# A nanobody against a Shewanella DUF2726 protein

The target was a DUF2726 domain-containing protein from Shewanella, possibly one domain of it: MGVNIKLNPEKIANKPVGFFNKLNSIAKGKYNILYGTTMDNIVDIDKTDKPEDAHKHLQHCHLDYVVVDDNSAVKLVITDPQHNTPENNEFIDHSLAEVGIKVIHLAKNQQCDESLIRNSLAA

The starting binder was a nanobody (VHH), numbered sequentially along its chain: QVQLQESGGGLVQAGGSLRLSCAASGRTFDIESMAWFRQTPGKEREFVAAIILEWGVLLYADSVKGRLTISRGNAKNTVSLQMNVLKPDDTAVYYCAARLKDNPPTGKYWGQGTQVTVSS

Structure prediction before any mutation:
């Protein structure tokens, strides 16, 4: 019975510390950041059309960072492509492009490009 | 290759509701998404809502979430937009759009539009 739910250090430890600090600095006072979420947590589904299968698919569409405003509107999504299958990365990119949400693909050892993030948020 | 026909527009008082419908015909089996956009004179078309057909994923512009609802229609290859608590700022021509799986992301088929007018 004793379930001890803890942050998964492997998912956190694989992120550059400088990137965390830079993103938090940019978001301070204006945005909130969701860490390690999925498409299932930010989009709705049509519940009349096999909702169980849709939820399962969306739970495997991993989003490393989601930047939201005070109204919980998604402004920017940042993914590590290695955390998804190629098909799921394509699905994420195509789906969010429909609503005009930019997806930044964070690669291992990628330096934080503060101006890219700020420009993506300056919509 | 794909034709889209909107219906359901009209005049409504603020706070009222309308339901728009869009039916696709032609080569419809390749449609990946259907969406609603709207446009006021002198401005570019603005995204409103979309449905990604494979998984029924619903996407909304920030300004309309909670008031406007996209869904599959009763007929095959039909989508609807339920519009509740309408505001004068919702006045626009509403366009249905469809994107095929193999088209570039900017390649969309468009309907002729339906006028929605919300009076104070």
């Amino acid at each position: 019975m004793g379930v001890n739910i803890k942050l998964n250090p492997e998912k956190i430890a694989n992120k550059p510390v400088g990137f965390f600090n830079k993103l938090n600095s940019i978001a301070k006072g204006k945005y909130n950041i969701l860490y390690g979420t999925t498409m299932d947590n930010i989009v709705d589904i049509d519940k009349t059309d096999k909702p169980e299968d849709a939820h399962k698919h969306l739970q495997h569409c991993h989003l490393d960072y989601v930047v939201v405003d005070d109204n919980s509107a998604v402004k920017l999504v940042i993914t590590d492509p290695q955390h998804n299958t190629p098909e799921n990365n394509e699905f994420i990119d195509h789906s969010l492009a429909e609503v005009g949400i930019k997806v930044i693909h964070l690669a291992k050892n990628q330096q934080c490009d503060e101006s890219l993030i700020r420009n993506s948020l300056a919509a | 290759q794909v034709q889209l026909q909107e219906s359901g527009g009209g005049l409504v008082q603020a706070g009222g509701s309308l339901r728009l419908s869009c039916a696709a015909s032609g080569r419809t089996f390749d449609i990946e998404s259907m969406a609603w956009f709207r446009q006021t004179p002198g401005k570019e078309r603005e995204f409103v809502a979309a449905i990604i057909l494979e998984w029924g994923v619903l996407l909304y512009a920030d300004s309309v979430k909670g008031r406007l609802t996209i869904s599959r229609g009763n007929a095959k290859n039909t989508v609807s937009l339920q519009m509740n608590v309408l505001k004068p700022d919702d006045t626009a021509v509403y366009y249905c759009a469809a994107r095929l799986k193999d088209n570039p992301p900017t390649g969309k088929y468009w309907g002729q539009g339906t006028q929605v007018t919300v009076s104070s």

Nothing was measured in a laboratory: all structures were computed, and each effect was judged from those predictions.

## CDR2 against the target's loop and helices

The first mutant changed L to R at position 58, in CDR2. The binder's L58 had lain against the target's loop residues D44, I45 and D46, sharing a backbone hydrogen bond with D44. In this model, the mutation appeared to leave the binder worse at binding the target. R58 only grazed the loop, the hydrogen bond was gone, and the framework's D62 lost touch with the target's A73. A positive charge might seem suited to an acidic loop, but the long side chain probably disturbed the close backbone pairing. The starting design remained the running best.

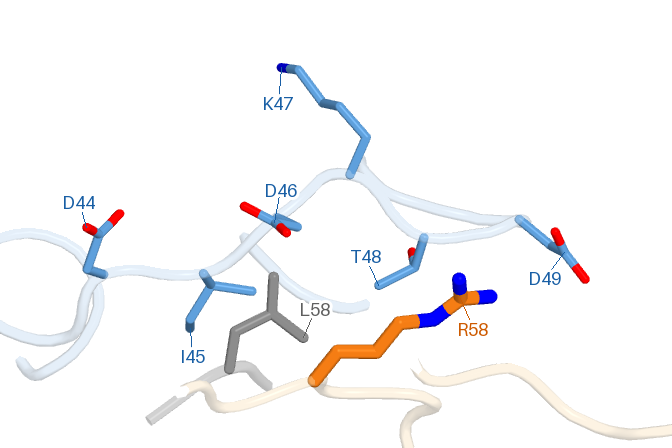
L to R at position 58 beside the target's D44, I45 and D46, with the old side chain gray, the new one orange and target residues blue. Here and below, any dashes link polar atoms that lie close in one sampled model; some don't hold up in repeat predictions, and the text doesn't count them.

Next came W to F at position 55, also in CDR2, where the tryptophan had rested on the target's helical residues D53, A54, H57 and F91. Predicted binding came out about equal to that of the running best. F55 kept A54, H57 and F91 but no longer reached D53, while P105 in CDR3 gained contact with the target's A97. The smaller ring apparently covered enough of the patch, but the mutation was not kept.

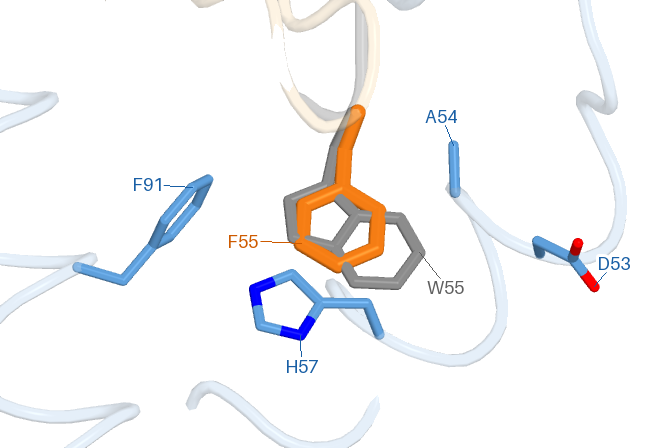
W to F at position 55, with the target's D53, A54, H57 and F91.

Another mutant put L to P at position 58, replacing the leucine whose backbone paired with the target's D44. This binder was predicted to bind far more weakly than the running best. The model could not place it reliably on the target. Proline lacks an amide hydrogen and restricts the backbone, and either property could have broken the pairing.

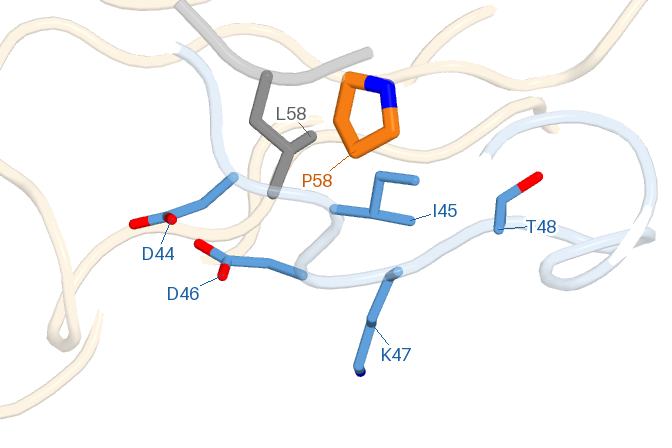
L to P at position 58, with the target's loop from D44 to T48.

The mutation W to Y at position 55 again replaced the ring lying on the target's D53, A54, H57 and F91. In the model, it left the binder no better or worse at binding. Like phenylalanine, tyrosine held A54, H57 and F91 and gave up D53. Its hydroxyl seemed to add nothing, and W55 stayed.

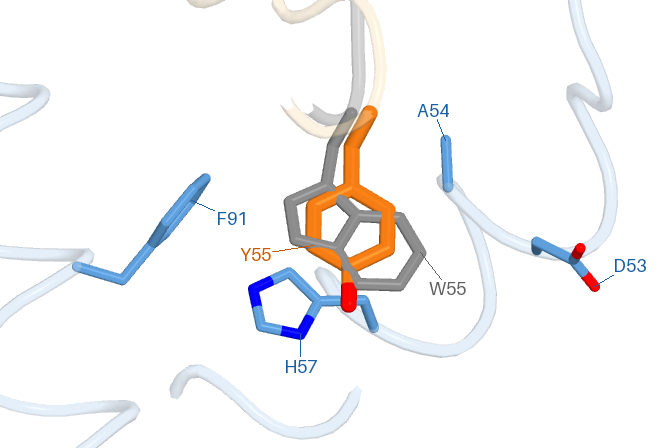
W to Y at position 55, with the target's D53, A54, H57 and F91.

Farther along CDR2 came L to E at position 59. That leucine had nestled against the target's V43, E98 and V99, where the loop meets a helix. With this mutation, computed binding came out far weaker than for the running best. No dependable bound arrangement emerged. A carboxylate here would probably have shed water beside the valines while being repelled by E98.

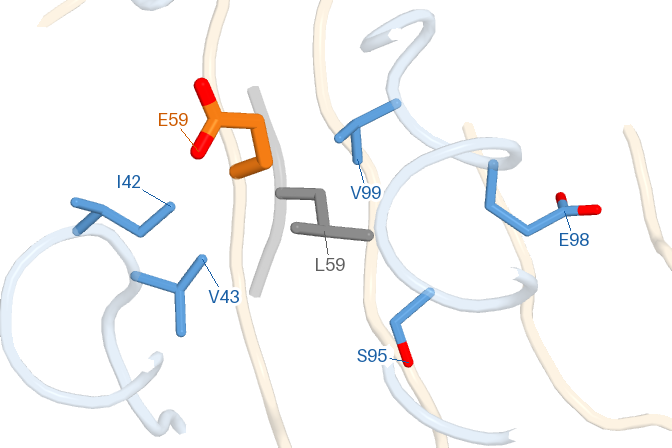
L to E at position 59, with the target's I42, V43, S95, E98 and V99.

A further mutant carried W to P at position 55, removing the aromatic side chain from the target's D53, A54, H57 and F91. It was predicted to bind about as strongly as the running best, and was not adopted. P55 still touched A54, H57 and F91. Elsewhere, the binder's R72 settled against the target's D49, and the binder's E54 came near the like charge of that same aspartate. Aromaticity seemed dispensable, perhaps because proline's compact ring suited the bend in CDR2.

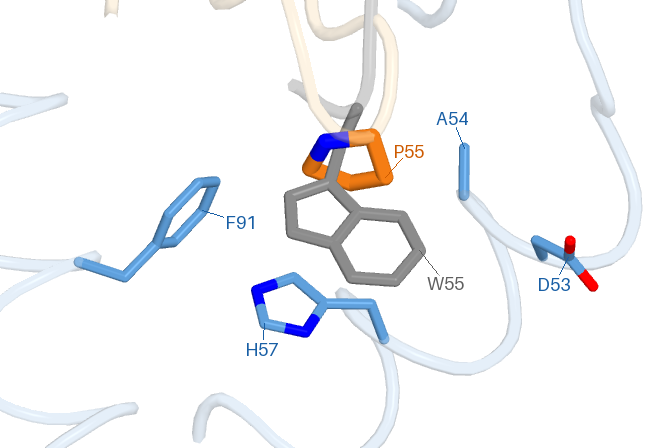
W to P at position 55, with the target's D53, A54, H57 and F91.

With W to L at position 55, a branched side chain replaced the tryptophan on the target's D53, A54, H57 and F91. In this model, the binder appeared far worse at binding. Its position on the target was left uncertain. The tolerated residues all had rings, but the contacts did not explain why leucine fared so much worse than proline.

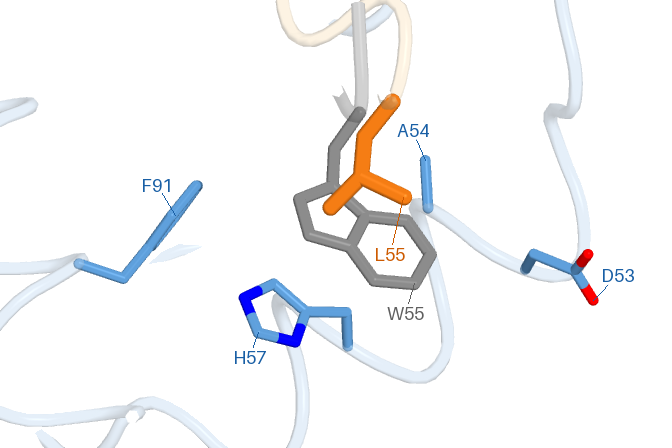
W to L at position 55, with the target's D53, A54, H57 and F91.

## Along CDR2 from G56 to L59

The next mutation was V to F at position 57. The binder's valine had been tucked against the target's V43 and the target's own L58. Predicted binding came out far weaker than for the running best. The model found no convincing complex. Both side chains are nonpolar, so size was the likelier problem: the recess probably had too little room for a phenyl ring.

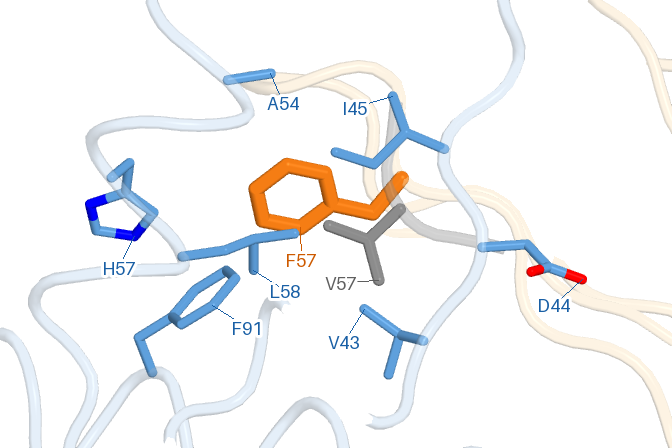
V to F at position 57, with target residues including V43, L58 and F91.

Its neighbor was changed from G to P at position 56, where the glycine had formed a backbone hydrogen bond with the target's D46. This binder was predicted to bind far more weakly than the running best. It could not be docked with any certainty. Glycine adopts backbone angles closed to proline, so the mutation plausibly distorted the turn that presented this bond.

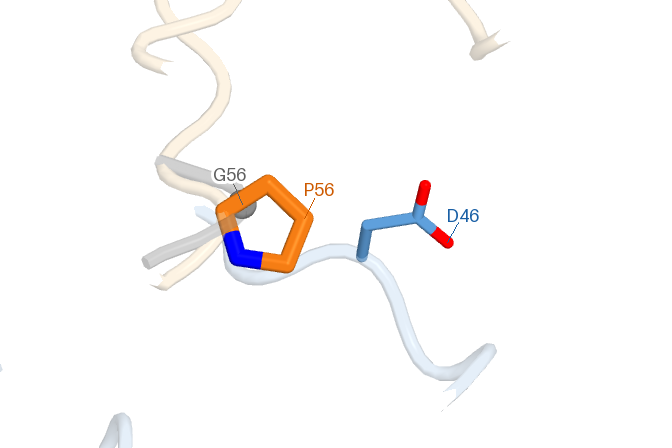
G to P at position 56, with the target's D46.

Then came L to F at position 59, at the site bounded by the target's V43, E98 and V99. In the model, the mutation appeared to leave the binder better at binding the target. F59 retained those contacts and extended to the target's S95 and L96, although the binder's D62 left the target's A73. The larger nonpolar side chain probably filled the space between loop and helix more completely, without the charge that glutamate had brought. This mutant became the running best.

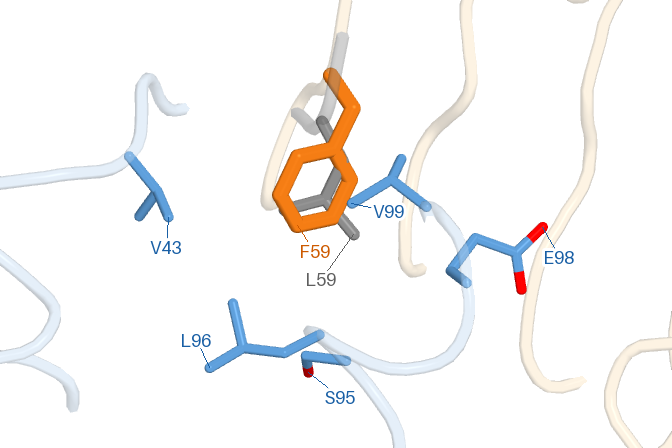
L to F at position 59, with the target's V43, S95, L96, E98 and V99.

## The helix bearing the target's E98

On the F59 background, the next mutant changed I to E at position 52. This CDR2 isoleucine had lain across the target's F91, S95 and E98. Computed binding came out far weaker than for the running best. E52 touched only F91, and the binder's E32 lost its contact with the target's H94. Repulsion from E98, along with the loss of nonpolar surface, probably loosened the hold on the helix.

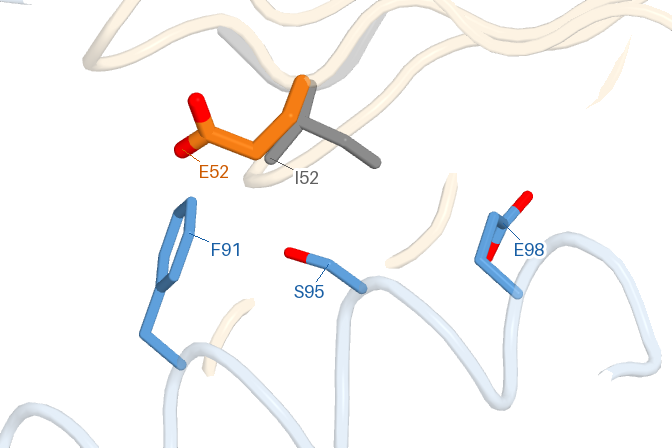
I to E at position 52, with the target's F91, S95 and E98.

In CDR1, the mutation S to H at position 33 replaced a serine that had hydrogen-bonded to the target's E98. This binder was predicted to bind far more weakly than the running best. H33 still hydrogen-bonded to E98 and also pressed against it, and the binder's K108 gained a salt bridge to that glutamate. However, the binder's I52 lost contact with E98, and its V57 with the target's F91. The bulkier ring may have wedged the surfaces apart, costing more than the new contacts supplied.

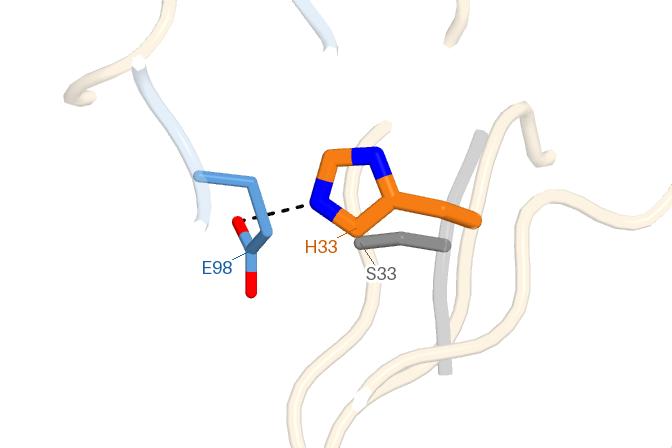
S to H at position 33, with the target's E98.

With S to K at position 33, a positive charge replaced the same hydrogen-bond partner of the target's E98. In this model, the binder appeared far worse at binding. No trustworthy complex was obtained. Taken with histidine, this suggested that the position had room for only a short side chain, even when the charge was complementary.

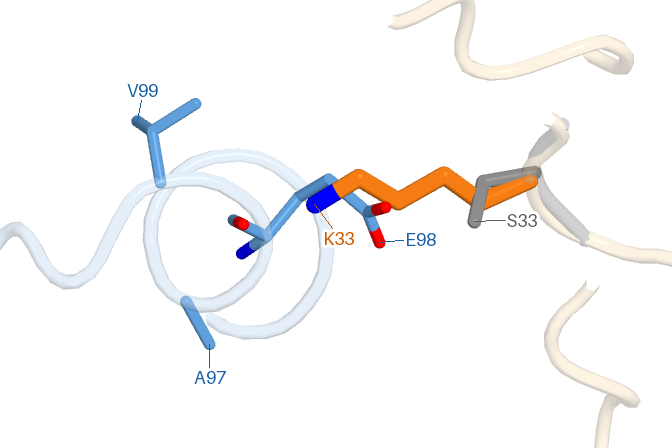
S to K at position 33, laid onto the running best's pose, with the target's A97, E98 and V99.

## The CDR2 strand beside the target's V43 and D44

Still on the F59 background came L to V at position 58, replacing the leucine that ran along the target's D44, I45 and D46. Predicted binding came out stronger than for the running best. V58 touched the same residues and kept the backbone hydrogen bond to D44, so the contacts alone did not explain the gain. Valine's β-branching favors an extended backbone and may have steadied the pairing that arginine and proline seemed to disturb. The mutant carrying V58 and F59 became the running best.

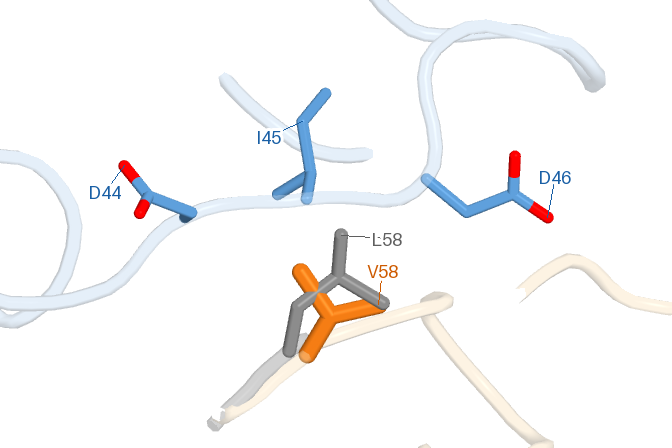
L to V at position 58, with the target's D44, I45 and D46.

From that design came F to Q at position 59, where the phenyl ring had contacted the target's V43, S95, E98 and V99. This binder was predicted to bind far more weakly than the running best. The model gave it no settled placement. Glutamine is uncharged yet fared poorly like glutamate, which suggested that the site needed a nonpolar side chain and that removing the charge was not enough.

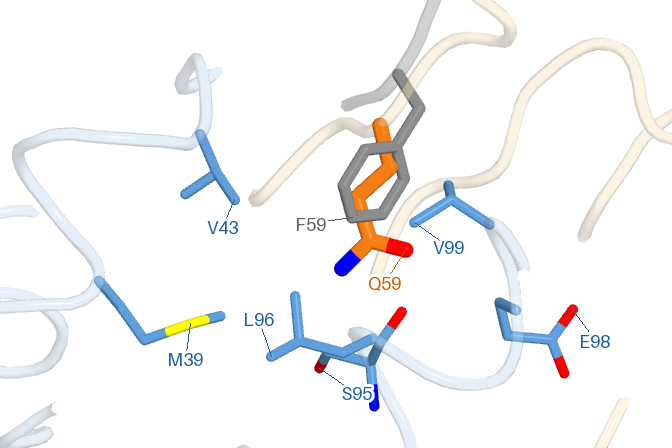
F to Q at position 59, with target residues including V43, S95, E98 and V99.

## What the target wants from a binder

The best design overall carried L to V at position 58 and L to F at position 59: QVQLQESGGGLVQAGGSLRLSCAASGRTFDIESMAWFRQTPGKEREFVAAIILEWGVVFYADSVKGRLTISRGNAKNTVSLQMNVLKPDDTAVYYCAARLKDNPPTGKYWGQGTQVTVSS

Its interface was modelled with confidence, and its predicted binding was far stronger than that of the starting design.

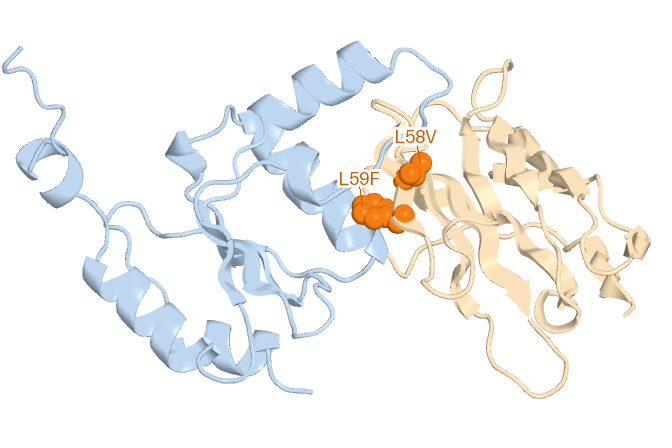
The final complex, with the target pale blue, the binder pale orange and the side chains that differ from the start as orange spheres.

The predictions favored an interface carried largely by CDR2. Against the target's loop, they favored glycine at binder position 56 and valine at 58, with backbone hydrogen bonds to D46 and D44. The neighboring nonpolar positions differed in size: valine suited 57, while phenylalanine suited 59, between the target's V43 and V99. Position 55 accepted tryptophan, phenylalanine, tyrosine or proline.

Along the target's helix, they favored a nonpolar isoleucine at 52 and a small serine at 33 to hydrogen-bond with E98. Salt bridges joined the binder's R72 to D46 and D49, R99 to E98, and K101 to E90, although no mutant tested their importance.

The predictions disfavored proline at 56 or 58, arginine at 58, leucine at 55, added bulk at 33 or 57, glutamate at 52, and polar side chains at 59. Although the target's surface was acidic, neither added lysine nor added arginine helped, and the predicted gains came from refitting nonpolar side chains.